# Fitting an antibody to a bacterial nucleotidyltransferase domain

The binder, an antibody Fv, covers a mostly helical surface of a bacterial polymerase beta nucleotidyltransferase domain-containing protein. One helix presents leucines and a phenylalanine, followed by acidic and polar side chains. A second helix and nearby loops border it.

Target sequence: MLARIHTVEEIRTVVGKIAQRYGVQRVVLFGSYARGNATVNSDIDLRIDKGRLRGLFQLAGFQLDLQDTLNVRVDVVTTEGLDKRFLQRIMGEEVVLYEQS

Starting design: VH: EVQLLESGGGLVQPGGSLRLSCAASGFSFYVYLDSWVRQAPGKGLEWVSSIYNAFHAAYYADSVKGRFTISRDNSKNTLYLQMNSLRAEDTAVYYCARYATLRSKNKQVTFVWGQGTTVTVSS VL: QAVLTQPASLSASPGASASLTCTLRSGISAEFLHIYWYQQKPGSPPQYLLRYSFGGLKQQGSGVPSRFSGSKDASANAGILLISGLQSEDEADYYCMIRLGIDEVFGGGTKLTVL

A model of the two together, with the target as the first chain:
């Protein structure tokens, strides 16, 4: 299978299903995919509000399921794990992929 | 390419201890999981333990919790399984397996399996 | 109750197709899981064949012939490994695996005999 760059809509579809399964409250895309300048070497960068997701076991499972589906490295960070300077730096590029209604 | 080679198996009495090693050679661009999977004689595959790279966290099957410890020495590119309080039902071939992207330009994720090392727990 | 159930054995003729099932326990839906398949020949370690992910994404292991393919049967709550154009070297044990979080769960394996 050849390496390729996923569209934001492909990522949204995958993220929506997996986030729902894990009870995640909200998933936000940032980084090169959100900016529209991803390459075949780019990671998919996600920030999440955990909702029902708890502990490193579930977070690892969530991250691995995304990676297994998208066949690309996915970096997942929690909103609580980010400092305010980092959050402000990425706010202008963020794309909401999933939010529990 | 990436090769995994297990060592450290042998014959040990019940209650004894053994340390397995899995030396990795070749380049892995990003390792997601390193795992131990075992196979008792004539039986199927059974997951034993994994290290998840992003968190440096260890996970264990219920059958080995408290007795086995997985670890990794990145300077030696080697995965370990410390097995204590061994029982007859731990008799198996032990494989290491790596879930990783192997090349920086093609980030497809794949599995690589080692050759196995045999552990026999017998009086 | 086993998490994954595979038939213990299956026989098929050279040139035919074999359909190997991996059925998930009630309460675990195959629809939202990745199904991994491994081949193990006598005296050898397992080798990765392919995975079939939800959303239809397939990922074939390096060097695995295209006659190996994966699918799901939603009505049976099962993953399927299809081997078409069976050859004598396809005689092996076949294992399915899923991940529940980090935990890897293997099926009991199917011994495929090519008569």
């Amino acid at each position: 299978m050849l390496a390729r760059i996923h569209t934001v809509e492909e990522i949204r579809t995958v993220v929506g299903k997996i986030a729902q399964r894990y009870g995640v409250q909200r998933v936000v895309l940032f980084g090169s995919y959100a900016r529209g300048n991803a390459t075949v070497n780019s990671d998919i960068d996600l920030r999440i509000d955990k909702g029902r997701l708890r502990g490193l076991f579930q977070l690892a499972g969530f991250q691995l399921d995304l990676q297994d589906t998208l066949n690309v490295r996915v970096d997942v960070v929690t909103t609580e794990g980010l400092d305010k300077r980092f959050l402000q730096r990425i706010m202008g590029e963020e794309v909401v992929l999933y939010e529990q209604s | 390419e990436v090769q995994l080679l297990e060592s450290g198996g042998g014959l040990v009495q019940p209650g004894g201890s053994l340390r397995l090693s899995c030396a990795a050679s070749g380049f892995s661009f990003y390792v997601y999981l390193d795992s131990w999977v075992r196979q008792a004689p004539g039986k199927g595959l059974e997951w034993v333990s994994s290290i998840y790279n992003a968190f440096h966290a260890a996970y264990y099957a219920d059958s080995v919790k408290g007795r086995f410890t997985i670890s990794r020495d990145n300077s030696k590119n080697t995965l370990y399984l410390q097995m204590n309080s061994l029982r007859a039902e731990d008799t198996a071939v032990y494989y290491c397996a790596r879930y990783a992207t192997l090349r920086s330009k093609n980030k497809q994720v794949t599995f690589v399996w080692g050759q196995g090392t045999t552990v026999t727990v017998s009086s | 109750q086993a998490v994954l159930t595979q038939p213990a054995s299956l026989s098929a003729s050279p040139g035919a197709s074999a359909s190997l099932t991996c059925t998930l326990r009630s309460g675990i839906s195959a629809e939202f899981l990745h199904i991994y398949w491994y081949q193990q020949k006598p005296g050898s370690p397992p080798q990765y064949l392919l995975r079939y992910s939800f959303g239809g994404l397939k990922q074939q292991g390096s060097g695995v012939p295209s006659r190996f393919s994966g699918s799901k049967d939603a009505s049976a709550n099962a993953g399927i490994l299809l081997i078409s154009g069976l050859q004598s070297e396809d005689e092996a044990d076949y294992y399915c695996m899923i991940r529940l979080g980090i935990d890897e769960v293997f099926g009991g394996g199917t011994k495929l005999t090519v008569l």

All structures and outcomes here are computed predictions, not measurements. Binder residues are marked HC (heavy chain) or LC (light chain), unmarked residues belong to the target, and numbering is sequential along each chain. Each mutant is compared with the current lead, initially the starting design.

## HC Q108→R

HC Q108, in CDR-H3, rests against target M1 and hydrogen-bonds to its backbone. With arginine, predicted binding is essentially unchanged, and the lead stands. The new side chain only grazes M1 and N71, suggesting that the original bond contributes little.

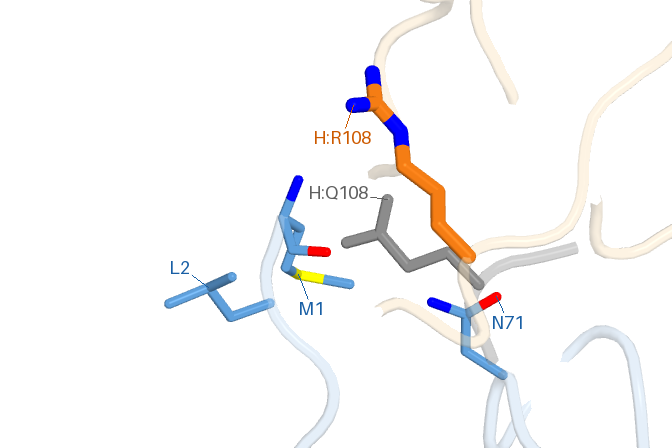
HC Q108→R near M1 and N71, with the old side chain gray, the new one orange and target residues blue. The close-ups each come from a single predicted structure, whose polar contacts are dashed; the discussion ignores those that don't recur across predictions.

## HC Y32→L / LC L33→Y / LC S53→A

HC Y32 lies against Q67 and R73, while LC L33 brushes R21 and LC S53 skims D68 and T69. The mutant scores about level and is not kept. Leucine contacts L64 and Q67, tyrosine R21, and alanine T69. These gains may be offset by losses, including HC L33's contact with L64.

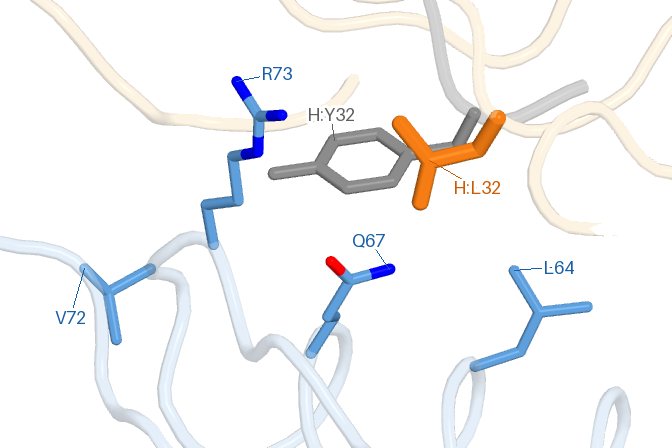
HC Y32→L beside target L64, Q67 and R73.

## HC Y30→E

In CDR-H1, HC Y30 leans on R73. Glutamate makes little difference to the prediction and is set aside. It adds a salt bridge to R73, whose benefit may be cancelled by the cost of stripping water from the charges.

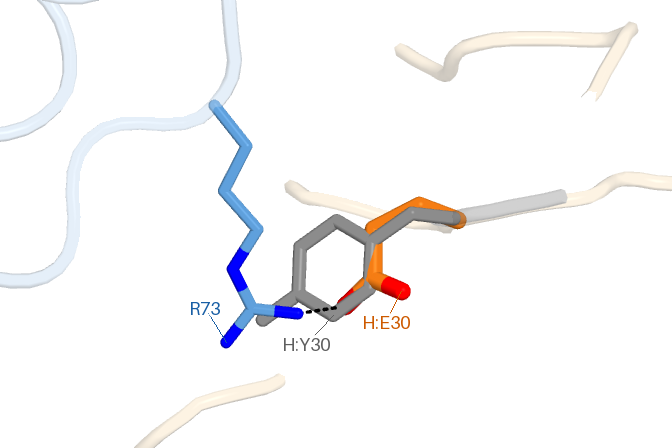
HC Y30→E beside target R73.

## HC K107→S

HC K107, in CDR-H3, bonds to the N41 backbone and forms a salt bridge with D43. Predicted binding stays about the same, leaving the lead in place. Serine makes no lasting contact, so these loop interactions appear dispensable.

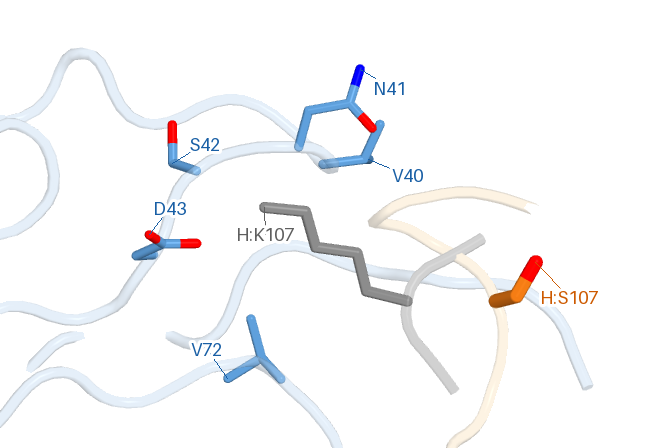
HC K107→S near target N41 and D43.

## HC Y30→D / HC Q108→M / LC R99→W

HC Y30 touches R73 and HC Q108 touches M1. LC R99, in CDR-L3, lies along L64 and pairs its charge with D68. This mutant scores below the lead and is dropped. Its placement on the target is uncertain. Losing the D68 salt bridge is a plausible cause, though the replacements are not separated here.

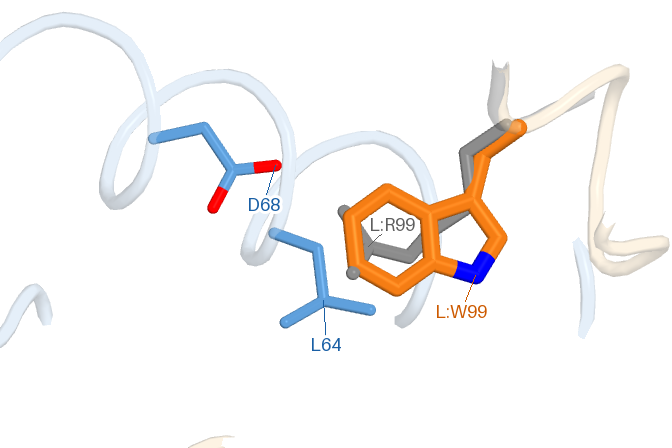
LC R99→W near target L64 and D68, overlaid on the lead's pose.

## HC L33→E / HC N106→M / LC D103→V

HC L33 contacts L64, HC N106 grazes M1 and A3, and LC D103 meets F57. The combination is predicted to weaken binding and is discarded. No reliable bound arrangement emerges. A charge beside nonpolar L64 could be costly, but any of the replacements might contribute.

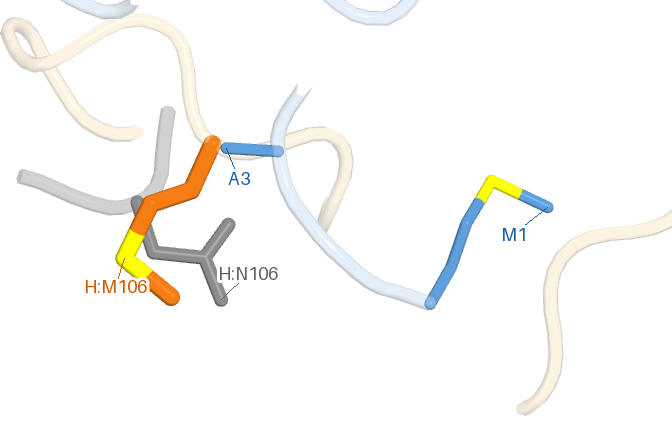
HC N106→M near target M1 and A3, overlaid on the lead's pose.

## LC R99→F

Here LC R99, the partner of L64 and D68, changes alone. The mutant comes out behind in the prediction, so arginine stays. Although the complex cannot be modelled with confidence, phenylalanine, like tryptophan, has no charge to offer D68, which probably explains the setback.

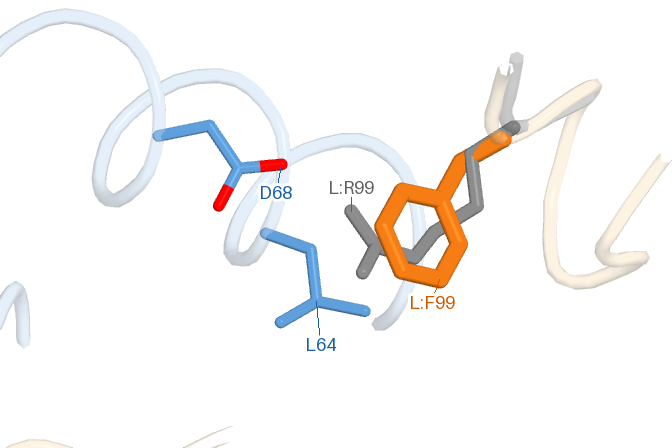
LC R99→F near target L64 and D68, overlaid on the lead's pose.

## HC V109→I / LC L33→Y / LC G101→D

The original residues make only glancing contacts: HC V109 with N71, LC L33 with R21, and LC G101 with Y22, F57 and G61. Predicted binding is stronger, and this mutant becomes the current lead.

Tyrosine now rests on R21 and aspartate on F57 and Q58, while isoleucine remains marginal. Elsewhere, HC Y52 gains a hydrogen bond to Q67. Fuller light-chain packing may help, but no single replacement can be credited, and the same tyrosine appeared earlier in a neutral combination.

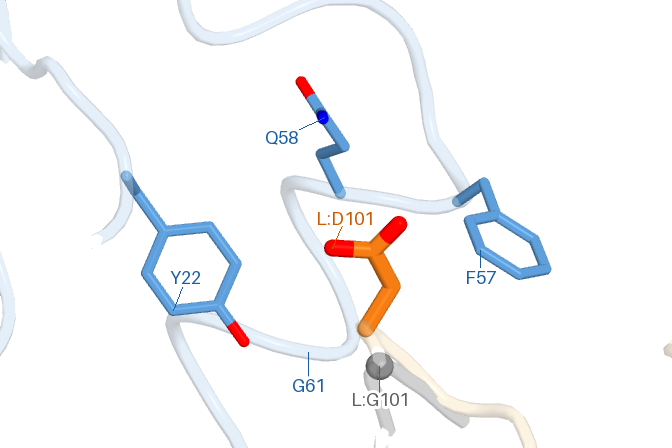
LC G101→D among target Y22, F57, Q58 and G61.

## HC F55→G

The ring of HC F55, in CDR-H2, covers L56, L59, A60 and Q63. Glycine scores far below the lead and is rejected. The mutant has no dependable pose. Removing the ring probably uncovers the hydrophobic patch, and glycine may also loosen the loop.

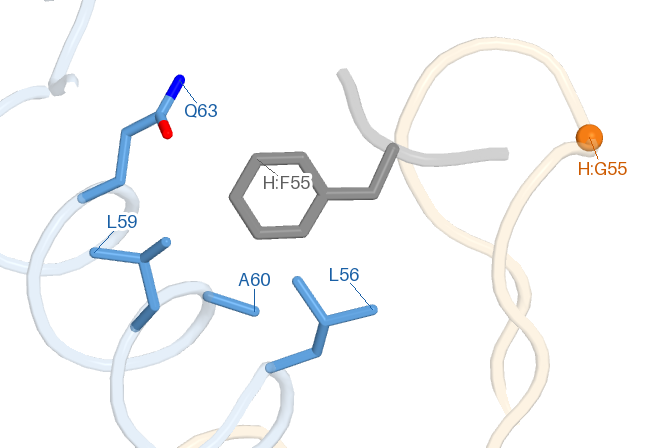
HC F55→G near target L56, L59, A60 and Q63, overlaid on the lead's pose.

## LC H34→I

LC H34, in CDR-L1, sits against D65 and D68, hydrogen-bonding to T69 and the D65 backbone. Isoleucine is predicted to strengthen binding greatly and joins the lead.

It keeps the packing against both aspartates without histidine's hydrogen bonds. LC S53 now bonds to T69, LC R51 bonds to N71, and HC L33 contacts L64. A nonpolar side chain may be easier to bury here, with neighbors satisfying the target's polar groups.

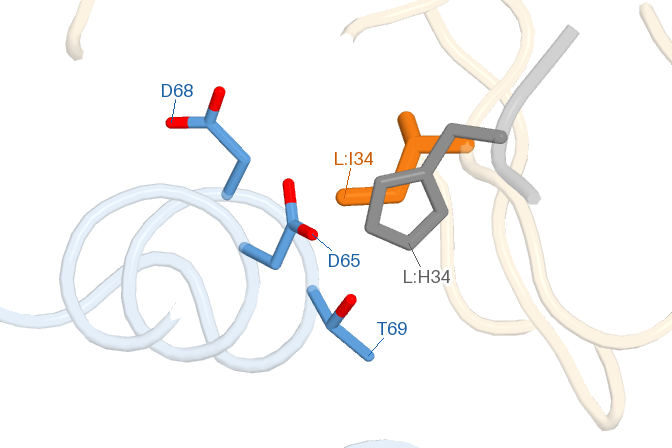
LC H34→I beside target D65, D68 and T69.

## HC I109→V

This replacement restores the starting valine where HC I109 just reaches Q67. The prediction hardly moves, and the lead retains isoleucine. Valine has no persistent contact, suggesting that the earlier gain came mainly from the accompanying light-chain replacements.

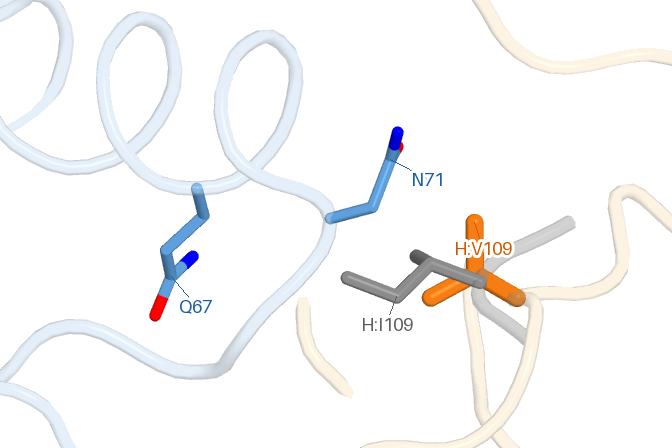
HC I109→V near target Q67 and N71.

## HC Y52→A / HC Y99→I / HC K107→N

HC Y52 covers A60 and L64 and bonds to Q63. HC Y99 lies against L64 and bonds to D68, while HC K107 engages N41. Predicted binding is much weaker, and the lead is unchanged.

Alanine scarcely reaches A60, isoleucine loses steady contact, and asparagine only brushes N41. Since serine was tolerated at HC position 107, the lost tyrosines, each combining packing with hydrogen bonding, are the likelier cause.

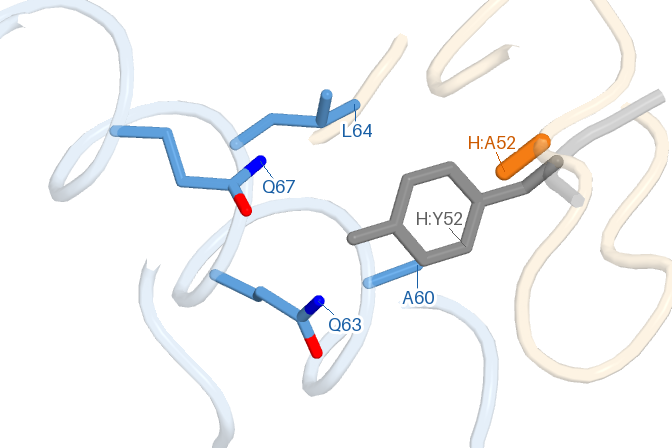
HC Y52→A beside target A60, Q63 and L64.

## HC Y32→S / LC R51→K / LC D103→I

HC Y32 touches Q67 and LC D103 touches F57. Framework residue LC R51 bonds to N71 and the D68 backbone. The mutant scores below the lead and is not adopted. Lysine and isoleucine preserve their predecessors' contacts, but serine loses Q67 and HC Y59 releases L56. The contacts do not establish which replacement is responsible.

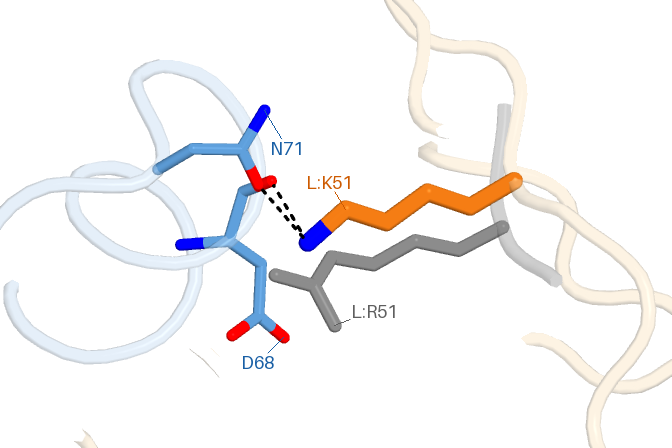
LC R51→K beside target D68 and N71.

## LC S53→H

LC S53, in CDR-L2, nestles against T69 and hydrogen-bonds to it. Histidine comes out far behind in the prediction, so serine remains. The ring keeps that bond and reaches I18, but LC F54 loses I18 and HC Y59 loses L56. Alanine was tolerated in an earlier combination, which points to excess bulk disturbing the fit.

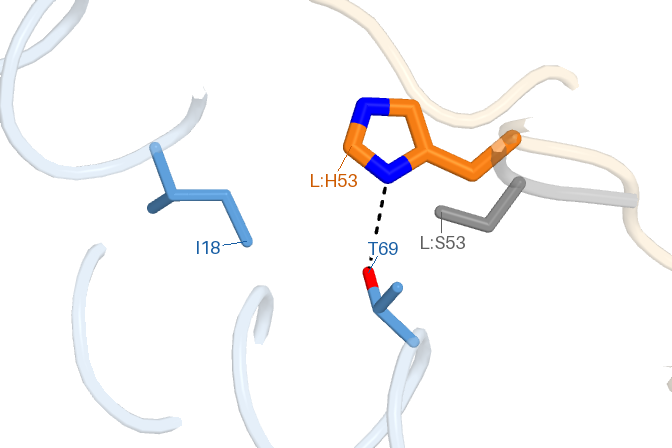
LC S53→H beside target I18 and T69.

## HC A57→L / HC N106→G / LC L57→F

HC A57 lightly touches L56, HC N106 grazes A3, and LC L57 rests on T69. This mutant scores above the current lead and succeeds it.

Leucine packs against target L56 and F57, phenylalanine spans V14 and T69, and glycine stays peripheral. LC D101 trades its F57 contact for a hydrogen bond to Q58. Broader hydrophobic coverage is a reasonable explanation, though individual contributions are unresolved.

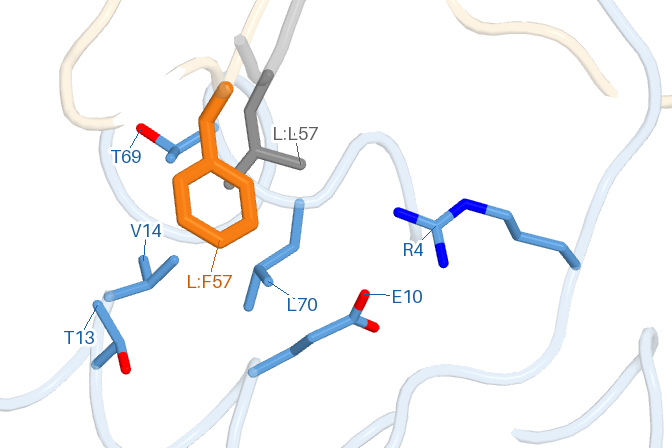
LC L57→F near target V14, T69 and L70.

## The final design and the target's preferences

The last mutant is the best overall, with predicted binding far stronger than at the start. It carries HC A57→L / HC N106→G / HC V109→I and LC L33→Y / LC H34→I / LC L57→F / LC G101→D.

Final design: VH: EVQLLESGGGLVQPGGSLRLSCAASGFSFYVYLDSWVRQAPGKGLEWVSSIYNAFHLAYYADSVKGRFTISRDNSKNTLYLQMNSLRAEDTAVYYCARYATLRSKGKQITFVWGQGTTVTVSS VL: QAVLTQPASLSASPGASASLTCTLRSGISAEFYIIYWYQQKPGSPPQYLLRYSFGGFKQQGSGVPSRFSGSKDASANAGILLISGLQSEDEADYYCMIRLDIDEVFGGGTKLTVL

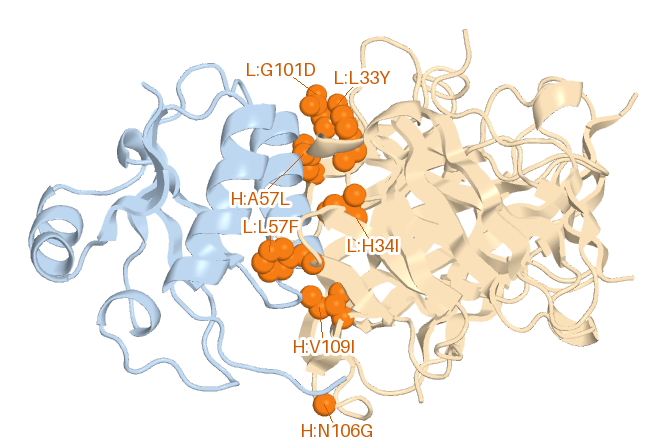
The final complex, with the target pale blue, the binder pale orange and side chains that differ from the start as orange spheres.

The predictions favor large hydrophobic or aromatic side chains over the target's L56 to L64 stretch: HC F55, probably HC Y52 and HC Y99, and possibly HC L57. Around D68, they favor the positive charge of LC R99 and hydrogen bonds from HC Y99, LC Y36 and LC R51, alongside nonpolar LC I34. Near T69, a small residue suits LC position 53. Aromatics at LC positions 33 and 57 and aspartate at LC position 101 are supported only in combinations.

Polar contacts at the rim, with M1, N41, D43 or R73, appear to offer little. The changes to avoid, as modelled, are stripping rings from the hydrophobic patch, exchanging D68's arginine partner for an aromatic residue, and crowding LC position 53.